The surface this antibody Fv covers on its target, a DUF2087 domain-containing protein from Bacillota, combines stretches of helix with the loops beside them, and offers both hydrophobic and charged side chains.

Target sequence: MDKRYVATMEEQEKVLRTFFKKGADGPIETFPSKEKRKLIILQHIITRFDQTKNYTEKEVNDVLKRIYRDFAIIRRYLIDYGFMKRNKDGSKYWVNV

Starting design: VH: QVQLQESGPGLVAPSQSLSITCTVSGFSLTINIINWVRQPPGKGLEWLGMIINGIFESYNSALKSRLSISKDNSKSQVFLKMNSLHTDDTARYYCARTQQGGMKYWGQGTTVTVSS VL: DIVLTQSPASLSASVGETVTITCRASGNLEDRLAWYQQKQGKSPQLLVYYAYELEDGVPSRFSGSGSGTQYSLKINSLQPDDFGSYYCQHSWGFKVTFGGGTKLEIK

Here is the predicted structure of the unmutated complex.
Amino acid sequence: MDKRYVATMEEQEKVLRTFFKKGADGPIETFPSKEKRKLIILQHIITRFDQTKNYTEKEVNDVLKRIYRDFAIIRRYLIDYGFMKRNKDGSKYWVNV
Amino acid sequence: QVQLQESGPGLVAPSQSLSITCTVSGFSLTINIINWVRQPPGKGLEWLGMIINGIFESYNSALKSRLSISKDNSKSQVFLKMNSLHTDDTARYYCARTQQGGMKYWGQGTTVTVSS
Amino acid sequence: DIVLTQSPASLSASVGETVTITCRASGNLEDRLAWYQQKQGKSPQLLVYYAYELEDGVPSRFSGSGSGTQYSLKINSLQPDDFGSYYCQHSWGFKVTFGGGTKLEIK
């Protein structure tokens, strides 16, 4: 079972509207500290990526910099929470389907 | 590899309901945004609604009362239902996947004619 | 809701000319604007996202510009394949809106 779906639809909608104030394709100004909120935000952020593409780290950063100033922490979270994978030397990233 | 394909009824009578299926492949419905867009003959594009992560839906405000979007993850399908059809609902209907601020992947569309 | 107004609604031009299509918004888009090309009988194709970024495979003669409430798509040295309809698109508040379109016809 994918842990990424533990929140209710109402909870997800509330969190997304709270953090993506300018809409689903817009940026966030803050990143939440609470674990459930992090997961909801990261699950939405991963929709910005092509599930069939291998990315360089620069290409990942280019996507994420439009979302949050500290895009490196988001990249780290995407890996740590299992939304993305990377190879050992970090030369290739891909969406964890 | 990413593919979307619409299928619908072709011809539907006024006052009836429209159901269109978007069959997707090459990606998971649980981590993407799927849009429905229509285009009446000779006219522009009109966004109808979207489903985010297969769970949360948003709709065109003018059409909200007549629309619903749903999904079946096991079949990799997204559904559009529109009630109380009028001849002005005659259009080509598309599903499209949003990526990075734009709809990168589109189906070929399916034409629906609302006529007696 | 944000309203997008495209101009001109239609435009005739010759191969080799440069044209500019404009999209004006009722509010600040903060560069979250996409441009699409639709050739007759085909699905729309993404050309530009985030106002300035060319989608992979799009010729460099296409470029996006603008800021705030006014954005433009410029097509340098028009080719026969460039004739068709063009749409701008923005999303706001979990809603999506398209401009009314610009039809680019051969002169």

The structures described here are computed, and the effect of each mutation is inferred from those predictions rather than measured. Binder residues carry a VH or VL prefix, and residues without one belong to the target. Numbering is sequential along each chain. Each trial modifies the incumbent, meaning the best design so far, and is compared with it.

Trial 1 changes VL Gly93 to Asp and VL Phe94 to Leu, both in CDR-L3. The glycine grazes Arg17, Lys22 and Gly23, while the phenylalanine rests against Leu16, Arg17 and Ala24. Predicted binding is reduced, so the starting design stays. The variant cannot be placed reliably on the target, leaving no new contacts to interpret. Losing the aromatic ring may matter, but the aspartate could equally be responsible.

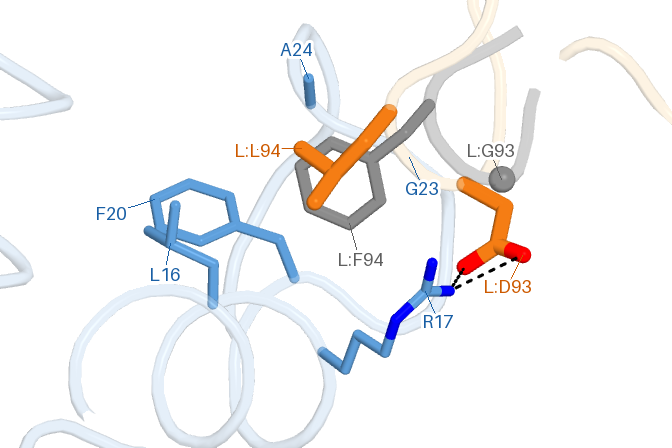
VL Phe94 to Leu and VL Gly93 to Asp near Leu16, Arg17 and Ala24, with old side chains gray, new ones orange and target residues blue. These views use one predicted model apiece and draw its polar contacts as dashes; only those that persist from model to model count as bonds in the text.

Trial 2 pairs VH Gln100 to Asn, at a CDR-H3 position touching Val63, with VL Phe94 to Trp, on the Leu16, Arg17 and Ala24 patch. This is a better predicted binder, and both mutations are carried forward. The tryptophan covers Leu16, Phe20, Gly23 and Ala24 and hydrogen bonds to the Phe20 backbone, which a phenylalanine side chain cannot do. Next door, VL Gly93 gains a backbone-to-backbone hydrogen bond with Lys22. The asparagine only brushes Asp25, Arg48 and Val63, so the tryptophan looks the likelier contributor, though the trial does not separate them.

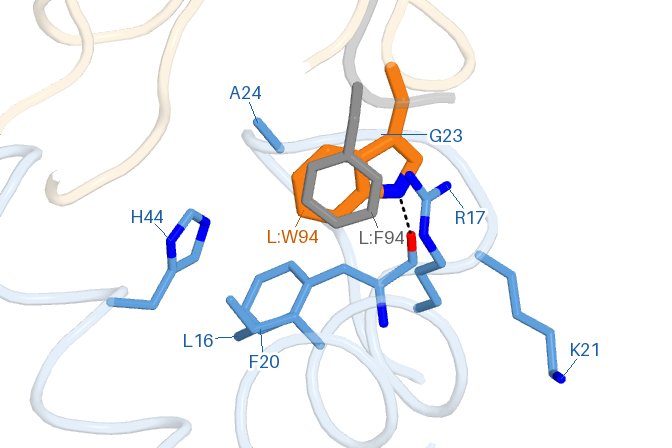
VL Phe94 to Trp, shown with Leu16, Phe20, Gly23 and Ala24.

In trial 3, the mutations are VH Asn100 to Asp and VL Tyr50 to Ile. The asparagine has just those light contacts, whereas the CDR-L2 tyrosine lies against Asp25 and Arg66. The result is a poorer predicted binder. Although the aspartate forms a salt bridge with Arg66, the isoleucine touches only Arg66, and VL Arg32 loses a hydrogen bond to the Asp25 backbone. The new charge pair may not make up for the looser hold on Asp25.

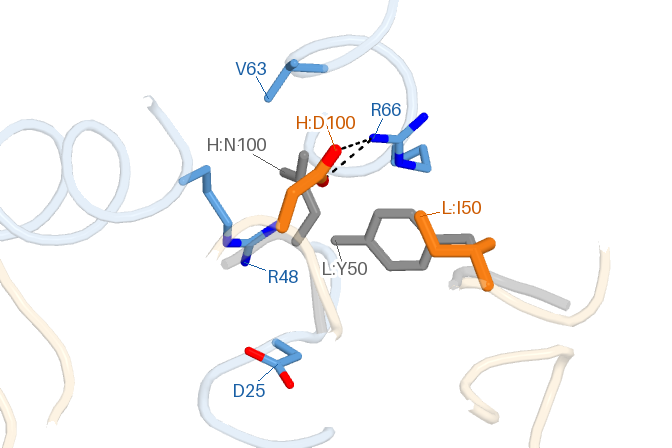
VH Asn100 to Asp and VL Tyr50 to Ile among Asp25, Arg48, Val63 and Arg66.

Trial 4 makes one mutation, VL Trp92 to Phe, where the CDR-L3 ring leans on Lys22. Predicted binding is essentially unchanged, and the incumbent stays. Phenylalanine meets the same lysine, suggesting that the smaller ring supplies all the surface this contact uses.

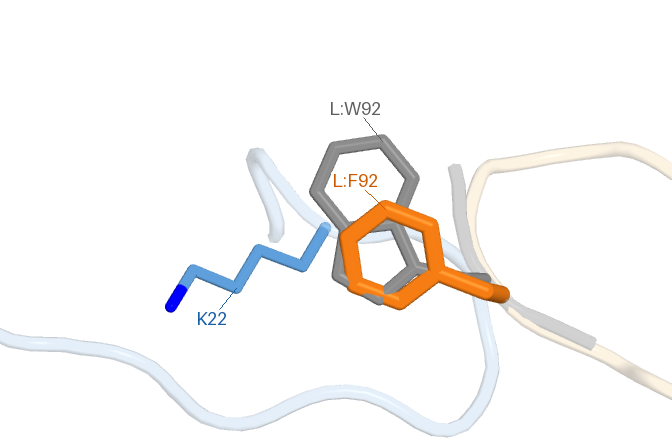
VL Trp92 to Phe beside Lys22.

Trial 5 changes VL Ser91 to Asn, replacing a hydroxyl that hydrogen bonds to Asp25. There is no clear difference in predicted binding, so serine is retained. Asparagine makes the same bond and adds some packing against Asp25. Either small donor appears adequate here.

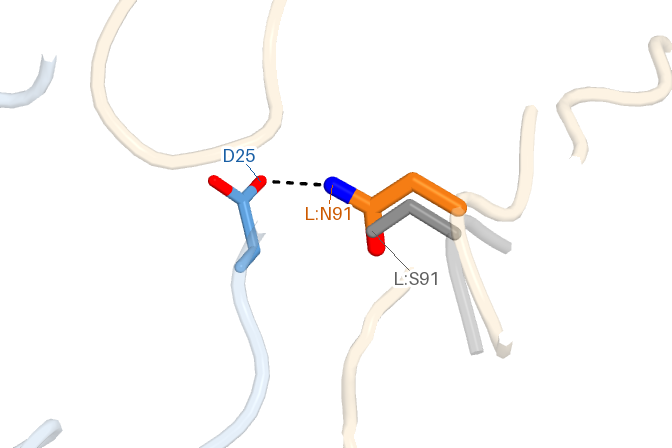
VL Ser91 to Asn next to Asp25.

Trial 6 combines VH Ile33 to Leu with VL Trp94 to Ala. The CDR-H1 isoleucine skims His44 and Thr47, while the tryptophan spans Leu16, Phe20, Gly23 and Ala24. Predicted binding is sharply reduced, and no dependable arrangement of the complex emerges. A methyl group can replace neither the indole's surface nor its hydrogen bond, which is the likeliest explanation, although the leucine may contribute.

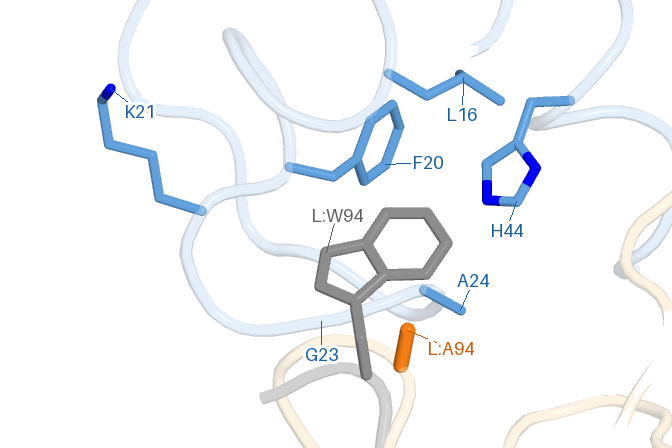
VL Trp94 to Ala, with the variant laid onto the earlier design's pose, near Leu16, Phe20, Gly23 and Ala24.

Trial 7 tests VL Trp94 to Tyr alone, again replacing the ring that covers this patch and bonds to the Phe20 backbone. Predicted binding holds about level, and tryptophan stays. Tyrosine hydrogen bonds to the backbones of Leu16 and Phe20 and sits against Arg17, Gly23 and Ala24. Taken with the phenylalanine, leucine and alanine designs, this suggests that the site suits a large aromatic side chain that can also donate a hydrogen bond.

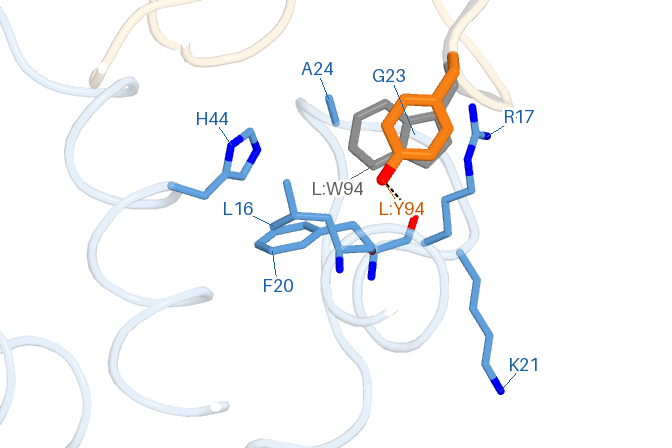
VL Trp94 to Tyr, surrounded by Leu16, Arg17, Phe20, Gly23 and Ala24.

Trial 8 introduces VH Gly101 to Asp in CDR-H3, where the glycine only just reaches Asp25. Predicted binding is about the same, and the mutation is not kept. The new residue presses against Asp25 and bonds to it through its backbone, but also brings two negative charges together. Elsewhere, VH Asn53 and VH Gln99 gain hydrogen bonds while VL Ser91 loses one, so gains and losses may roughly cancel.

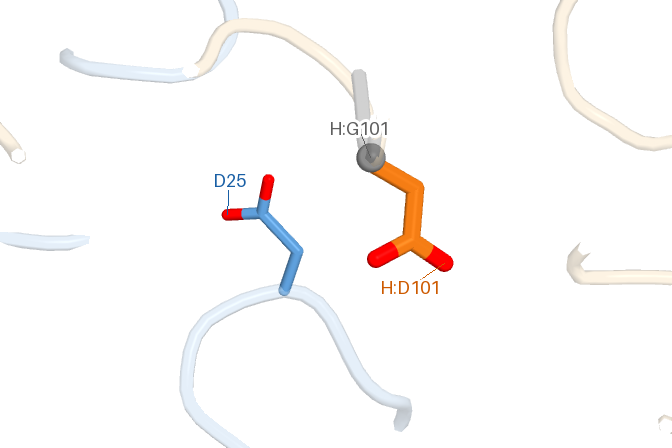
VH Gly101 to Asp alongside Asp25.

Trial 9 brings together VH Ser28 to Val and VL Gly93 to Val. Both original residues hydrogen bond through their backbones, the serine to Gln51 and the glycine to Lys22. The pair reduces predicted binding. VH Val28 keeps its bond and adds contact with Val97, but VL Val93 loses its bond and merely grazes Lys22 and Gly23. The salt bridge from VH Lys104 to Asp50 also disappears. Valine branches close to the backbone and may distort CDR-L3, though either mutation could be at fault.

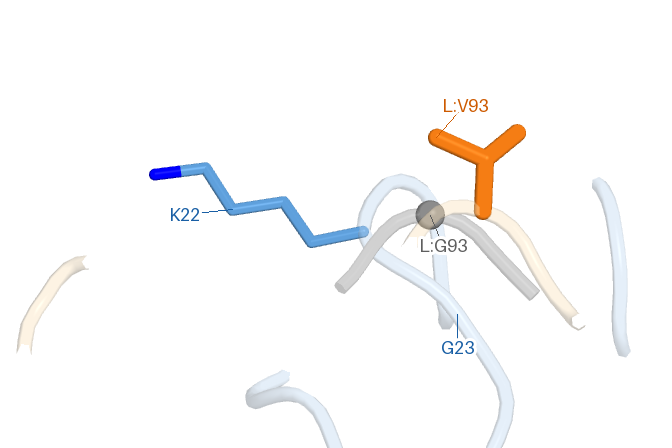
VL Gly93 to Val by Lys22 and Gly23.

Trial 10 changes VH Gly101 to Arg, at the position in faint contact with Asp25. It gives a much poorer predicted binder. The arginine lies against Asp25 and bonds to its backbone, yet its positive charge ends up near Arg48, and VL Gly93 loses its bond to Lys22. Since aspartate is tolerated here, the trouble is probably arginine's length or positive charge. A nearby acidic residue does not guarantee that a basic one will fit.

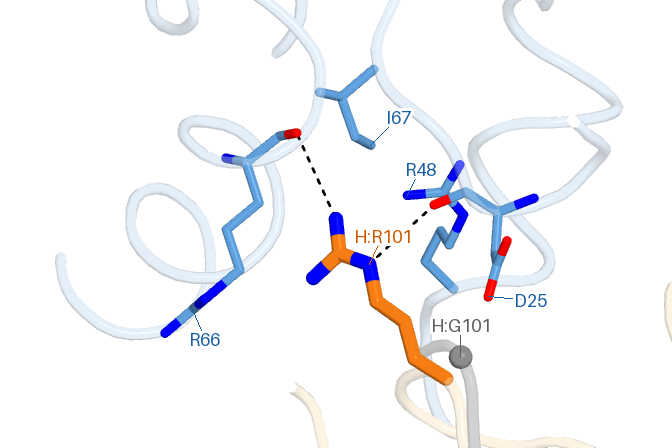
VH Gly101 to Arg with Asp25, Arg48, Arg66 and Ile67.

In trial 11, VH Gln99 to Arg replaces a CDR-H3 side chain resting on Asp50. Predicted binding barely moves, leaving the incumbent in place. Arginine keeps the contact and adds a salt bridge to Asp50. That aspartate already pairs with VH Lys104, so a second positive partner may add little, especially as charged groups must shed water to meet.

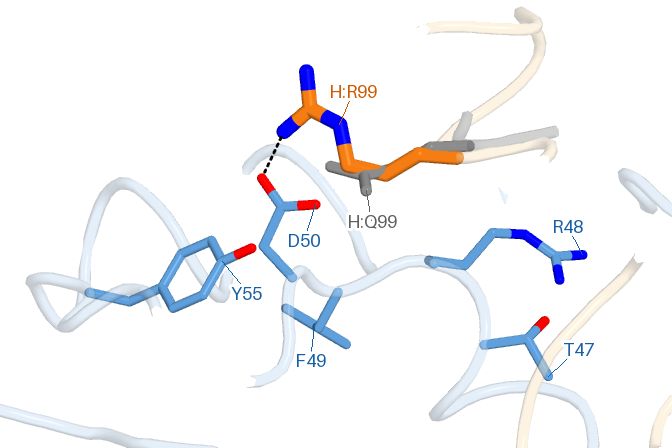
VH Gln99 to Arg near Arg48, Phe49 and Asp50.

Trial 12 couples VH Gly26 to Pro with VL Gly93 to Tyr. The first glycine lies at the fringe of the interface by Thr52, and the second makes the backbone bond to Lys22. Predicted binding is effectively unchanged, and neither mutation is adopted. Proline lightly touches Gln51, and tyrosine preserves the Lys22 bond. Glycine is therefore not essential at VL position 93, where keeping the backbone aligned seems to matter more than side chain size.

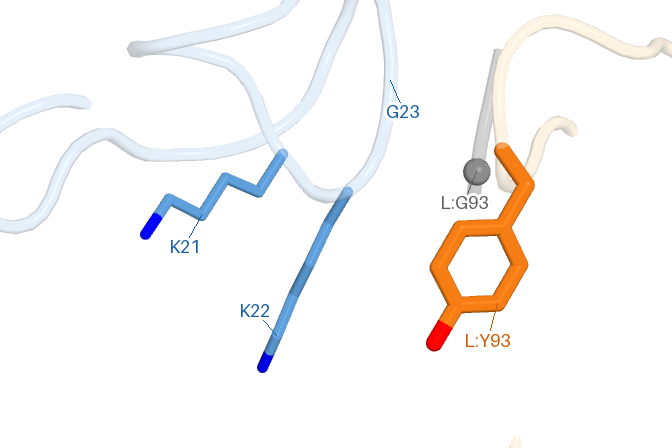
VL Gly93 to Tyr beside Lys21, Lys22 and Gly23.

Trial 13 changes VH Ile55 to Gly in CDR-H2, where the isoleucine sits against Met9 and Gln12. Predicted binding is greatly improved, and this becomes the incumbent. Glycine hardly touches Met9, but the neighbouring VH Gly54 now makes a backbone hydrogen bond to Gln12. The gain comes despite VL Ser91 losing its bond to Asp25. Removing the bulky side chain plausibly lets the loop settle against the helix, or adopt a turn that isoleucine disfavors.

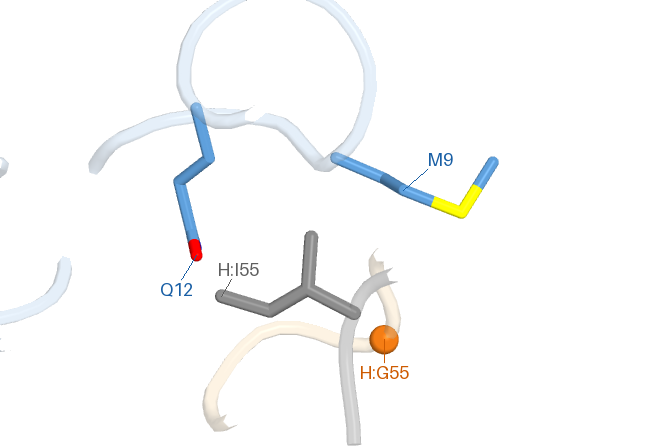
VH Ile55 to Gly facing Met9 and Gln12.

Trial 14 tries VH Ile31 to Arg with VH Phe56 to Trp. The isoleucine contacts Tyr5, Ile46 and Gln51, and the phenylalanine lies along Glu13, Leu16 and Arg17. A large drop in predicted binding follows. Arginine retains only the Ile46 packing and approaches the like-charged Arg4. Tryptophan keeps the old ring's partners, but the VH Gly54 bond to Gln12 is lost. Putting a charge into a largely hydrophobic site is a likely cause, though the bigger ring may also disturb CDR-H2.

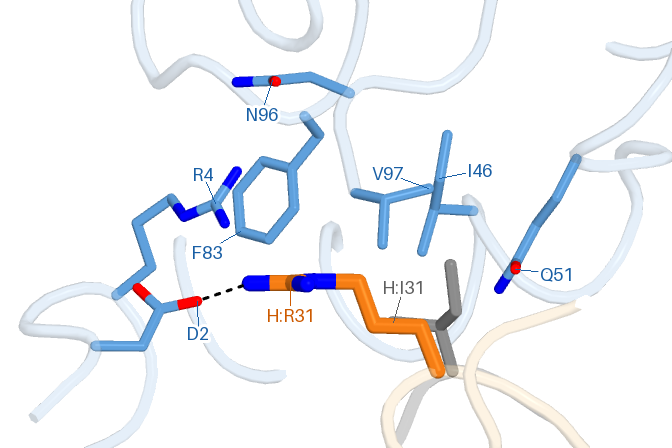
VH Ile31 to Arg in the vicinity of Arg4, Ile46 and Gln51.

Trial 15 turns to CDR-L1 with VL Arg32 to Leu, where the arginine lies over Asp25 and Gly26. The variant is a better predicted binder and takes over as incumbent. Leucine keeps both contacts and adds Lys22, while VL Trp92 stops packing on that lysine. VL Ser91 regains its bond to Asp25, and across the interface the backbones of VH Gly55 and VH Phe56 bond to Gln12. A compact, neutral side chain probably fits beside Lys22 more comfortably than another positive charge.

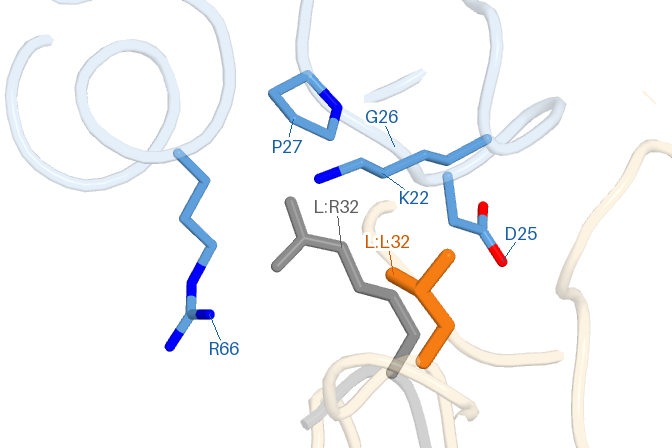
VL Arg32 to Leu against Lys22, Asp25 and Gly26.

Trial 16 joins VH Gly55 to Ser with VL Tyr50 to Glu. The glycine's backbone bonds to Gln12, while the tyrosine touches Asp25 and Arg66 and hydrogen bonds to Arg48 and the Asp25 backbone. Predicted binding is strongly reduced. Serine contacts Met9, but the backbone bonds from VH positions 54 to 56 to Gln12 vanish. Glutamate forms a salt bridge with Arg66 while giving up the tyrosine's hydrogen bonds. Both losses look costly, and their shares cannot be separated.

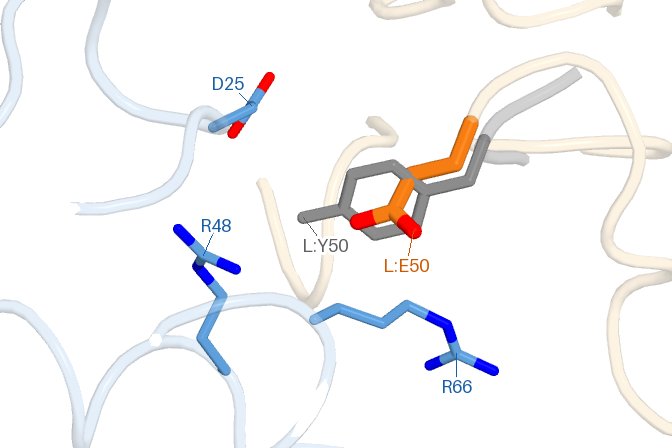
VL Tyr50 to Glu amid Asp25, Arg48 and Arg66.

Trial 17 makes VH Ile52 to Val, at a contact with His44, and VH Gln99 to Ile, at a contact with Phe49 and Asp50. Predicted binding stays much as it is, so the incumbent stands. The shorter valine only skirts Gln12, Leu16 and His44, the new isoleucine keeps the glutamine's partners, and VH Gly55 loses its bond to Gln12. Both positions seem to allow some variation, unless opposing effects are cancelling.

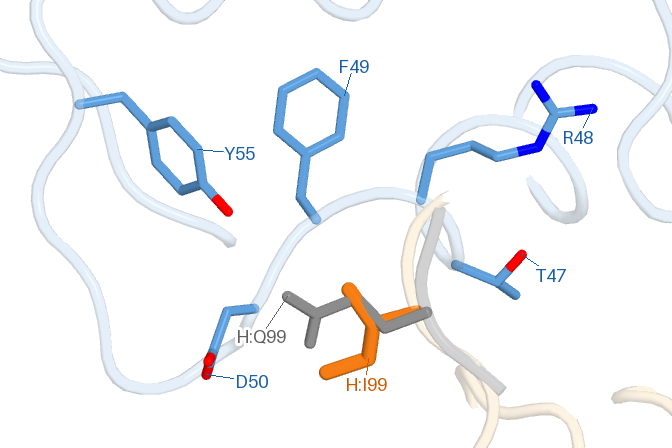
VH Gln99 to Ile close to Arg48, Phe49 and Asp50.

The best design overall comes from trial 15. It carries VH Ile55 to Gly, VH Gln100 to Asn, VL Arg32 to Leu and VL Phe94 to Trp, and is a far better predicted binder than the start, with a confidently modelled interface.

Final design: VH: QVQLQESGPGLVAPSQSLSITCTVSGFSLTINIINWVRQPPGKGLEWLGMIINGGFESYNSALKSRLSISKDNSKSQVFLKMNSLHTDDTARYYCARTQNGGMKYWGQGTTVTVSS VL: DIVLTQSPASLSASVGETVTITCRASGNLEDLLAWYQQKQGKSPQLLVYYAYELEDGVPSRFSGSGSGTQYSLKINSLQPDDFGSYYCQHSWGWKVTFGGGTKLEIK

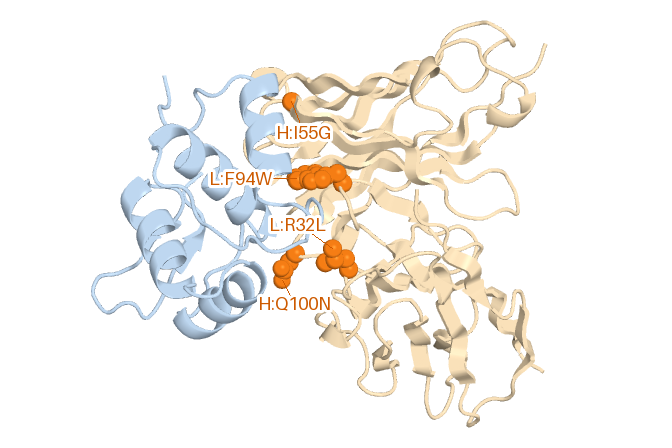
The whole final complex, with the target pale blue, the binder pale orange and side chains that differ from the start as orange spheres.

On the VL side, the predictions favor a close hold on the target loop from Phe20 to Gly26. That means a hydrogen-bonding aromatic, tryptophan or tyrosine, at VL position 94, leucine over arginine at VL position 32, a small donor at VL position 91, and a residue at VL position 93 that preserves the backbone bond to Lys22. VL Tyr50 looks worth keeping, although it is only ever replaced alongside another mutation.

On the VH side, they favor glycine at position 55, the clearest single gain, apparently because it lets the CDR-H2 backbone reach Gln12. Hydrophobic packing from VH Ile31 and VH Phe56 also seems worth preserving, whereas VH position 99, like VL position 92, allows some latitude. The things to avoid are arginine at VH position 101 and, less certainly, arginine at VH position 31, nonaromatic residues at VL position 94, and valine or aspartate at VL position 93. No variant that adds a salt bridge improves predicted binding, so this surface appears to reward close fit and backbone hydrogen bonds more than extra charge.